Engineer: The target is a bacterial glutaredoxin, with this sequence: MINNNSAIIVYSTSWCGPCASAKRLLKEKGFSFDEVDIEENGMTREDLYEKTGGRTVPQIVVDGKTIGGYNNLLELESDGMLIV

The starting minibinder is: SMSREELLAIIEAMKAKMRELNQLLSDEERDRLMEEMRREDPEMFAHYQRRDELMMQFDEDSPADMEKMRRFLDGKADRILAFLDRMLARARQ

In silico complex, binder last:
Amino acid sequence: MINNNSAIIVYSTSWCGPCASAKRLLKEKGFSFDEVDIEENGMTREDLYEKTGGRTVPQIVVDGKTIGGYNNLLELESDGMLIV
Amino acid sequence: SMSREELLAIIEAMKAKMRELNQLLSDEERDRLMEEMRREDPEMFAHYQRRDELMMQFDEDSPADMEKMRRFLDGKADRILAFLDRMLARARQ
């Protein structure tokens, strides 16, 4: 369950299509989130893995727990788990 | 074979084109464009998808990632860049 009190971080790059889609879905649902562009922040893929458990972008972290990427966010939305 | 510098230049060109596509297309427009490109040129669409998968986890500081990207792009980098340009041309309409 993700709600209005959840702390959401999206690790992304500017060129990543699924990253743009994930951020758009969260915005459309009315969620606040922090964006961390891994290239702007000088993060390697190993740094990303240490932070999130994954090497691909996007990585979506909710209250310190990684839920995965855009497809995982879509599954939660489909299951009615994104509640503002 | 491609030098490190040549490979990175191609990767940066791909990133720039991907950024522009993100700016031009909604999710629905992107899905429609992807289906059109898949129908019209399924072989190049498969190369595009494989390129995208590699890009999502690519680390320029990993020799293994560099070699994998080099092998993938060898002989097809120009065609992939042209495919991205065709996508951009349609997105701009």

Analyst: Every structure and outcome here comes from computation, with no affinity measured.

Engineer: The first step combines Lys15Ile and Asn22Tyr in the binder's first helix. Lys15 rests against target Trp15 and forms a salt bridge with Glu39, while Asn22 hydrogen-bonds to the target backbone at Ser14, Trp15 and Cys16. How does this compare with the start?

Analyst: It is predicted to underperform badly, and no reliable bound arrangement emerges. Isoleucine cannot form a salt bridge, and tyrosine may be too bulky here, but this step cannot apportion the blame.

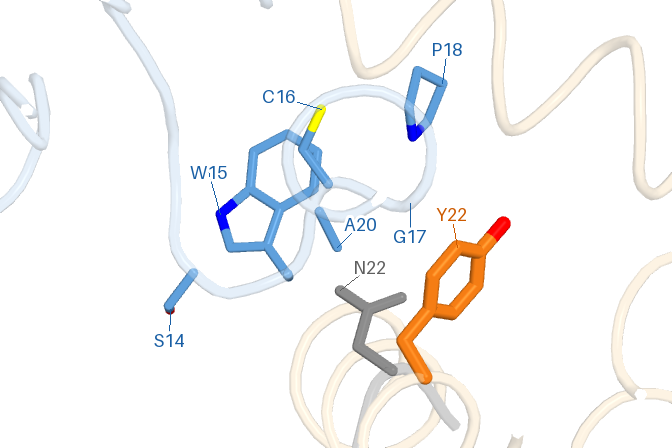
Asn22Tyr is overlaid on the earlier pose near target Ser14, Trp15 and Cys16, with the old side chain gray, the new one orange and target residues blue. Throughout, dashed lines are the polar contacts of just the one model drawn; the text follows the consensus of the predictions, so the two can differ.

Engineer: Binder Met56, in the third helix, lies against target Trp15 and Cys16, and its backbone bonds to Arg45 and Val57. What does Met56Ser do?

Analyst: It impairs predicted binding. The backbone bonds survive, but the packing goes, as do some of binder Asn22's hydrogen bonds. Serine is probably too small to cover this hydrophobic patch, and new salt bridges elsewhere do not compensate.

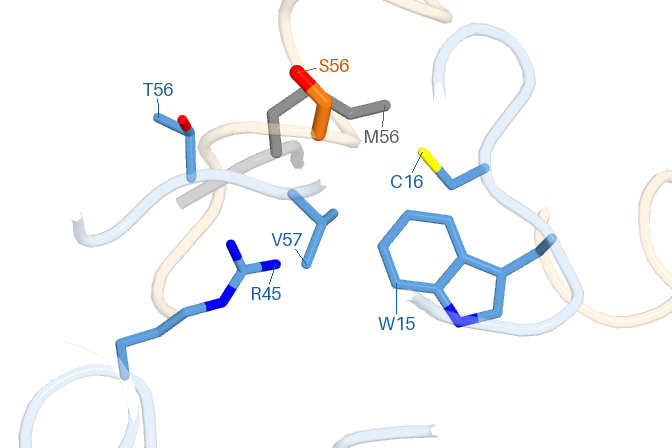
Met56Ser is shown with target Trp15, Cys16, Arg45 and Val57.

Engineer: I only have budget for improvements. Binder Arg30, in the second helix, sits near the similarly charged target Arg24. Does Arg30Gly qualify?

Analyst: It doesn't; predicted binding is flat. Glycine makes no lasting target contact, and binder Asp27 stops packing against Arg24. Any relief from repulsion may be small or offset, so the starting design remains the current lead.

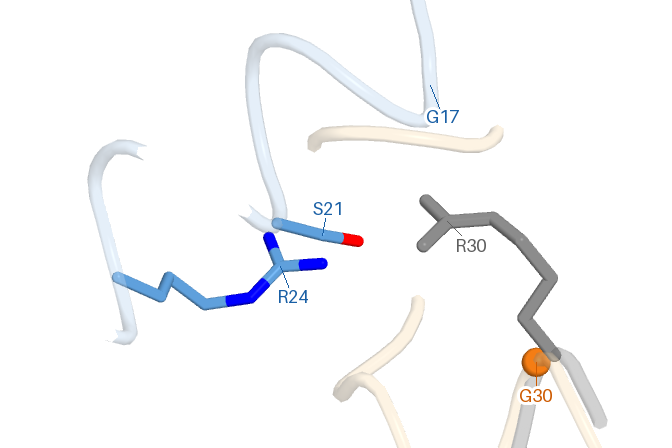
Arg30Gly is shown with target Gly17, Ser21 and Arg24.

Engineer: Binder Asp27, on that same helix, touches target Ser21 and Arg24, with a hydrogen bond to the former and a salt bridge to the latter. Does Asp27Glu with Arg30Val improve binding?

Analyst: No, predicted binding declines sharply, and the binder cannot be placed with confidence. Glutamate keeps the charge but may be too long, although valine could also be responsible.

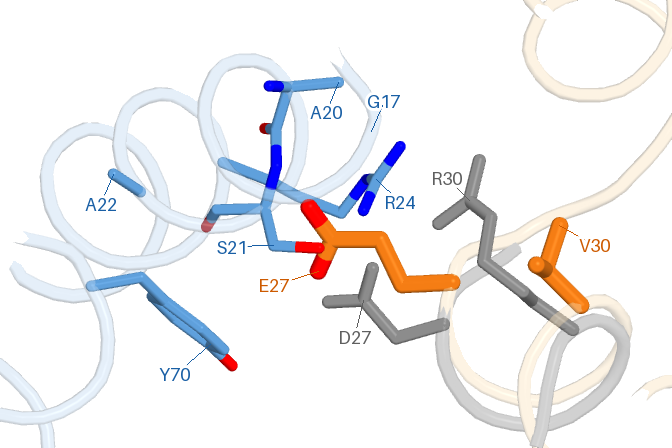
Asp27Glu and Arg30Val are overlaid on the earlier pose near target Ser21, Arg24 and Tyr70.

Engineer: Does Lys15Arg, at the binder lysine that meets target Trp15 and Glu39, leave binding unchanged?

Analyst: No, predicted binding drops steeply, without a trustworthy pose. Positive charge alone seems insufficient; arginine's broad, flat tip may not fit where lysine does.

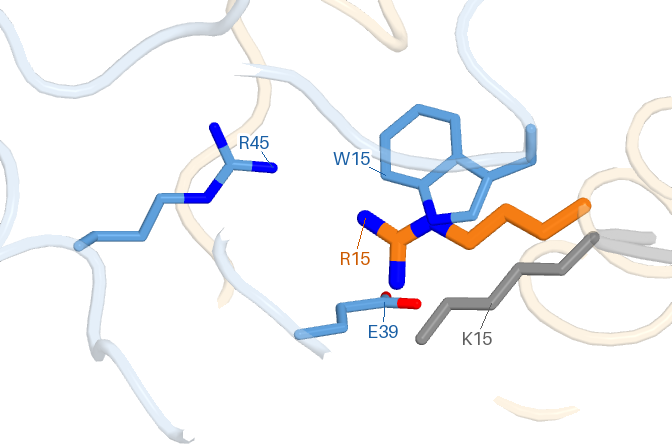
Lys15Arg is shown with target Trp15, Glu39 and Arg45.

Engineer: Binder Glu28, in the second helix, has no lasting target contact, and Gln57, in the third, leans on target Thr56. Does Glu28Pro with Gln57Arg disrupt association?

Analyst: No, association is predicted to be promoted, and this pair enters the current lead. Pro28 makes no stable contact, and Arg57 only grazes target Arg45, Arg55 and Thr56. The contacts don't explain the gain, and neither mutation can claim it alone.

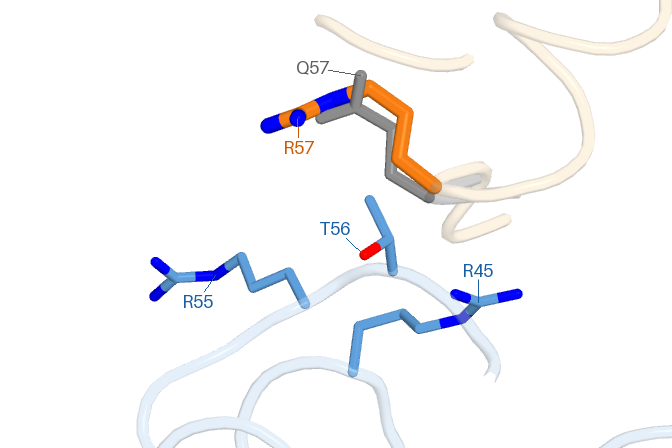
Gln57Arg is shown with target Arg45, Arg55 and Thr56.

Engineer: Binder Met56 now touches target Pro18 as well as Trp15 and Cys16. How does Met56Ser compare with this lead?

Analyst: It probably underperforms. Serine retains only the backbone bonds, while binder Asn22 and Asp27 lose hydrogen bonds. Methionine's packing may help seat the neighboring contacts.

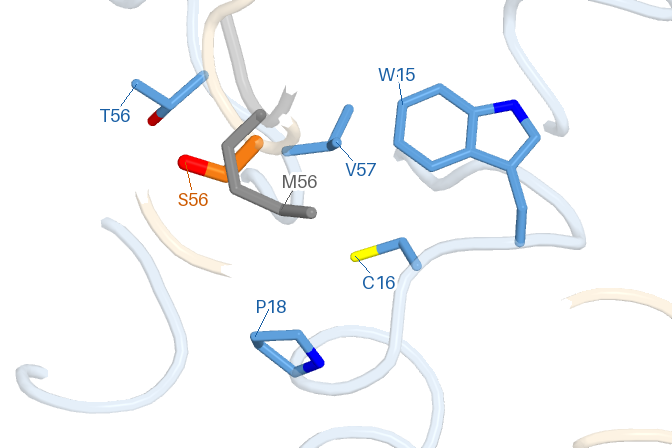
Met56Ser is shown with target Trp15, Cys16 and Pro18.

Engineer: What does Asn22Lys do, at the binder residue that bonds to the backbone of target Ser14, Trp15 and Cys16?

Analyst: It severely impairs predicted binding, leaving the docking uncertain. Asparagine's compact amide both donates and accepts hydrogen bonds. Lysine is longer and only donates, so, like tyrosine, it probably cannot reproduce that fit.

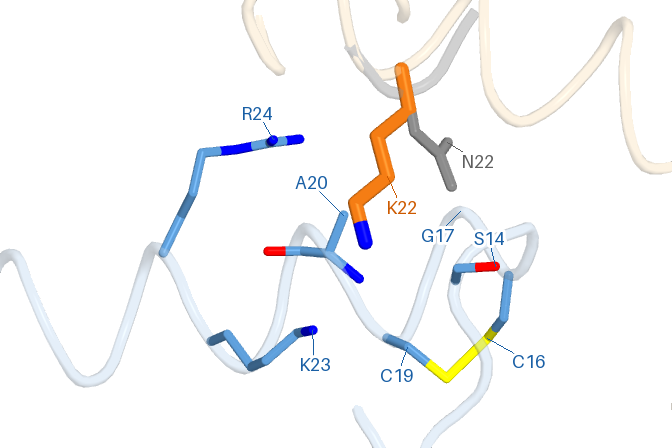
Asn22Lys is overlaid on the earlier pose near target Ser14, Cys16, Ala20 and Arg24.

Engineer: Binder Asp61 lies in the loop after the third helix, with no persistent target contact. Does Asp61Arg qualify as an improvement?

Analyst: It qualifies; predicted binding goes up, and the current lead takes it on. Arg61 hydrogen-bonds to the backbone of target Met43 and rests on Thr44. Binder Asp59 also gains a bond to the backbone of target Arg45, and binder Asn22 meets target Ala20. Arginine's reach probably extends the interface to a loop that aspartate misses.

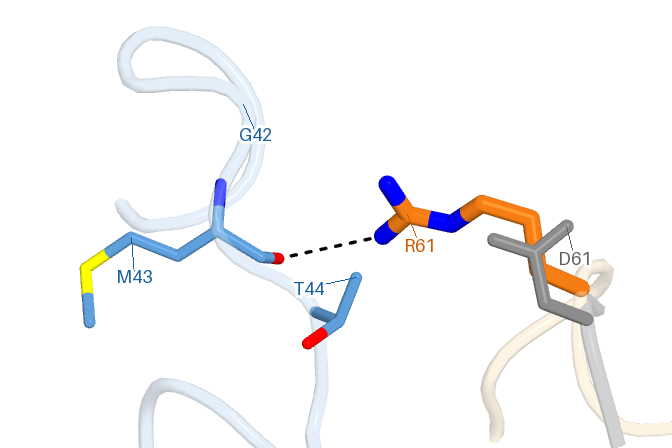
Asp61Arg is shown with target Gly42, Met43 and Thr44.

Engineer: Binder Lys15 still contacts target Trp15 and Glu39. Does Lys15Met improve on the current lead?

Analyst: No, predicted binding falls a long way. Methionine keeps the Trp15 packing but loses the salt bridge. Taken with the arginine result, this suggests the site needs both lysine's slender shape and its charge.

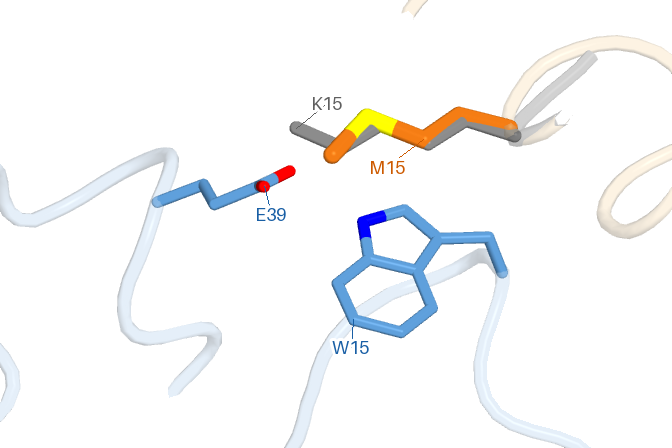
Lys15Met is shown with target Trp15 and Glu39.

Engineer: Binder Arg57 only brushes target Arg45, Arg55 and Thr56. Does Arg57Leu leave binding unchanged?

Analyst: No, predicted binding goes down. Leucine packs against target Arg55 and Thr56, but binder Met56 loses its backbone bond to target Val57, and binder Asn22 and Asp59 also lose contacts. Snugger packing here may shift the binder at its neighbors' expense.

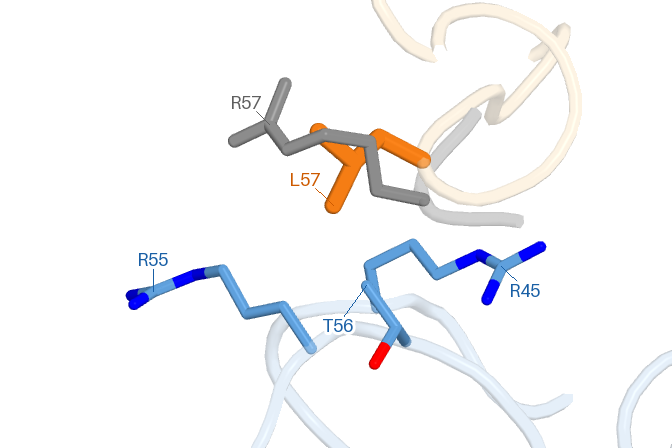
Arg57Leu is shown with target Arg45, Arg55 and Thr56.

Engineer: Binder Asp27 hydrogen-bonds to target Ser21 and pairs with the charge of Arg24. Does Asp27Thr disrupt association?

Analyst: No, the prediction has association strengthening, so Thr27 joins the current lead. It hydrogen-bonds to both Ser21 and Arg24, and the backbone of binder Asn22 and Leu25 now bonds to that arginine too. A short, neutral hydroxyl side chain seems to let Arg24 settle against the binder, outweighing the lost salt bridge.

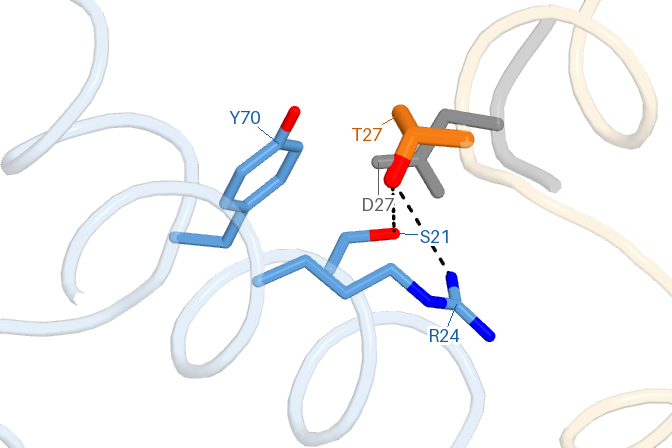
Asp27Thr is shown with target Ser21, Arg24 and Tyr70.

Engineer: Binder Met14, in the first helix, makes no stable target contact, while Met56 covers target Trp15, Cys16 and Pro18. How does Met14Tyr with Met56Ser compare?

Analyst: It probably underperforms the current lead by a wide margin. Tyr14 does not engage the target, Ser56 gives up the packing, and binder Arg61 loses its bond to target Met43. This step alone cannot separate the mutations.

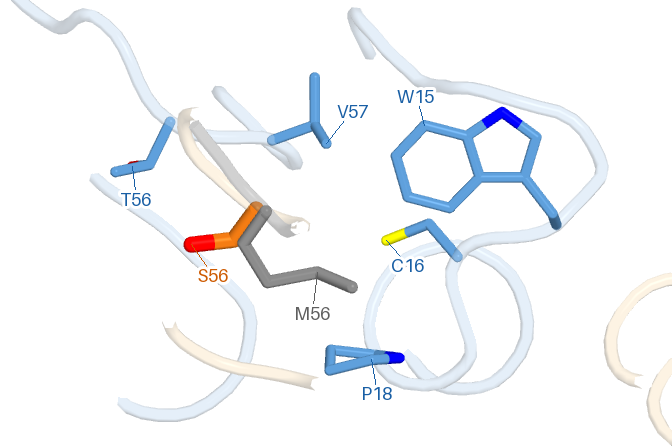
Met56Ser is shown beside target Trp15, Cys16 and Pro18.

Engineer: What does Met56Ser do by itself, at that same patch on the same lead?

Analyst: It impairs predicted binding, though less than the pair does. Again the packing goes and the backbone bonds stay. The difference suggests Tyr14 adds its own cost, perhaps by disturbing the binder's fold.

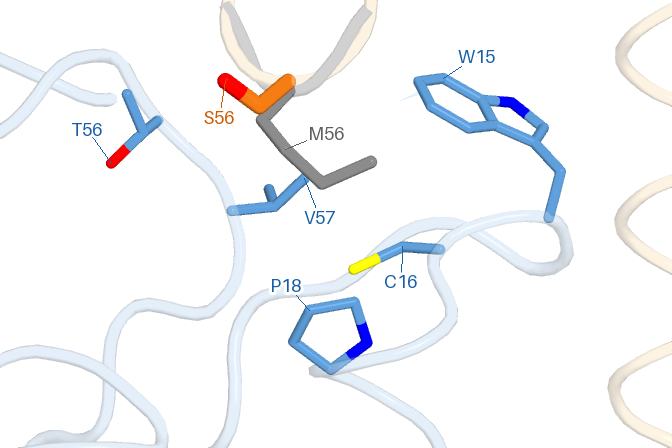
Met56Ser is shown with target Trp15, Cys16, Pro18, Thr56 and Val57.

Engineer: Binder Gln23, in the first helix, has no lasting hold on the target. Is Gln23Ala worth my budget?

Analyst: It isn't; predicted binding is flat, and the lead keeps glutamine. Alanine also stays clear of the target, which probably explains the tolerance. Binder Arg61 picks up a bond to the backbone of target Gly42, without evident benefit.

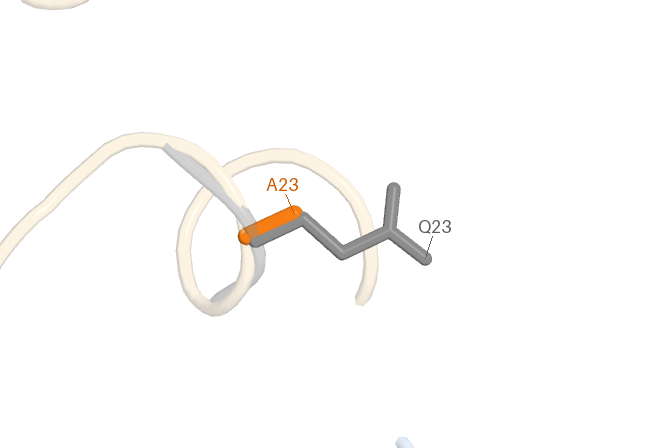
Gln23Ala is shown, with no target residue near enough to draw.

Engineer: Neither binder Met34, in the second helix, nor Met66, in the fourth, keeps contact with the target. Does Met34Glu with Met66Ile improve binding?

Analyst: No, predicted binding is on a par, so the current lead stands. Both replacements remain outside the interface, and added packing between binder Met56 and target Val57 makes no apparent difference.

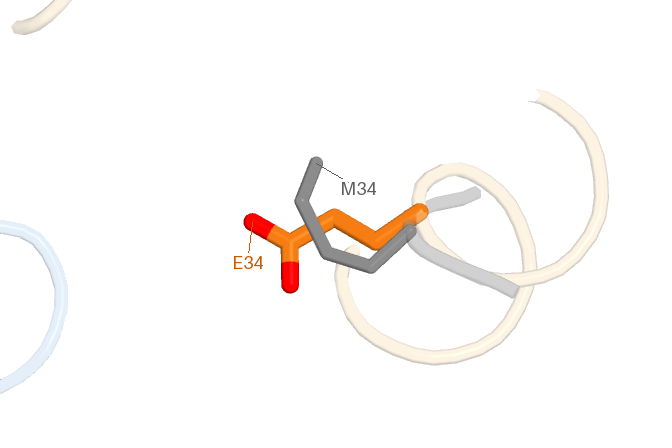
Met34Glu is shown, with no target residue close enough to appear.

Engineer: Binder Thr27 hydrogen-bonds to target Ser21 and Arg24. Does Thr27Lys leave binding unchanged?

Analyst: No, predicted binding goes down heavily. Lysine abandons both bonds and lies against target Tyr70, while binder Leu25 loses its backbone bond to Arg24. A long, positive side chain probably suits this arginine's surroundings poorly, and the glutamate variant is also consistent with length being a problem.

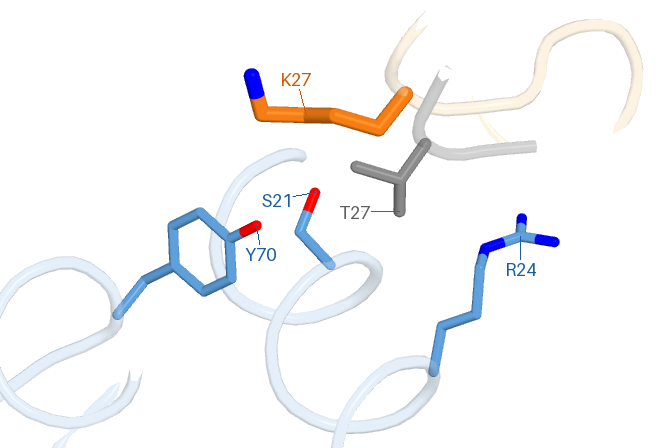
Thr27Lys is shown with target Ser21, Arg24 and Tyr70.

Engineer: Binder Lys68, in the fourth helix, has no persistent target contact, and Met56 sits on target Trp15, Cys16 and Pro18. Does Met56Ser with Lys68Glu disrupt association?

Analyst: Yes, the predicted disruption is large. Ser56 again loses the packing, and Glu68 does not engage the target. The drop exceeds that of Met56Ser alone, so the charge reversal probably contributes, though the contacts don't show how.

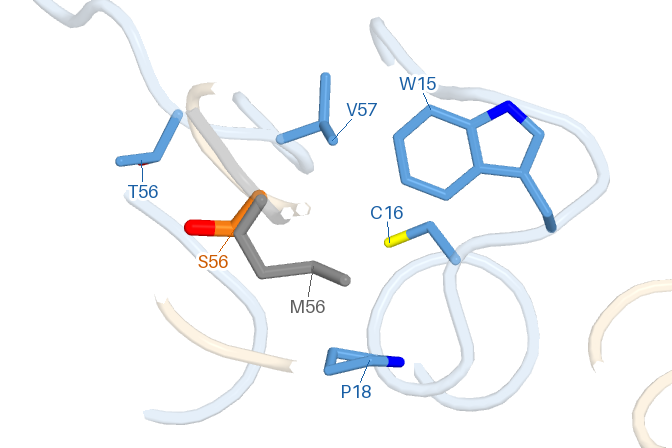
Met56Ser is shown next to target Trp15, Cys16, Pro18 and Val57.

Engineer: Which design is best overall?

Analyst: The one carrying Asp27Thr, Glu28Pro, Gln57Arg and Asp61Arg, which has a confidently modelled interface and is predicted to bind far better than the start. Its sequence is: SMSREELLAIIEAMKAKMRELNQLLSTPERDRLMEEMRREDPEMFAHYQRRDELMMRFDERSPADMEKMRRFLDGKADRILAFLDRMLARARQ

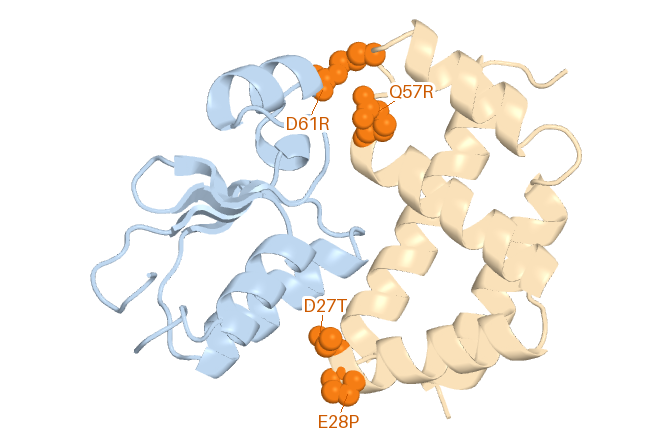
The final complex shows the target in pale blue, the binder in pale orange and side chains that differ from the start as orange spheres.

Engineer: What does this target want from a binder?

Analyst: The predictions favor enclosing target Trp15 with binder Lys15, Met18, Arg19, Met55 and Met56. Position 15 appears to need lysine, which also pairs with target Glu39. Position 56 favors a sizable hydrophobic side chain that extends over target Cys16 and Pro18.

Around that center, they favor a compact amide at binder position 22 for the target's backbone, a short hydroxyl side chain at 27 for target Ser21 and Arg24, and a long hydrogen-bond donor at 61 for the loop at target Met43 and Thr44. Pro28 and Arg57 are favored as a pair, with their separate contributions unresolved.

They argue against replacing Lys15 even conservatively, shrinking Met56 to serine, putting long side chains at 22 or 27, or using leucine at 57. Mutations away from the interface can be neutral, but Tyr14 and Glu68 appear costly, at least alongside Ser56.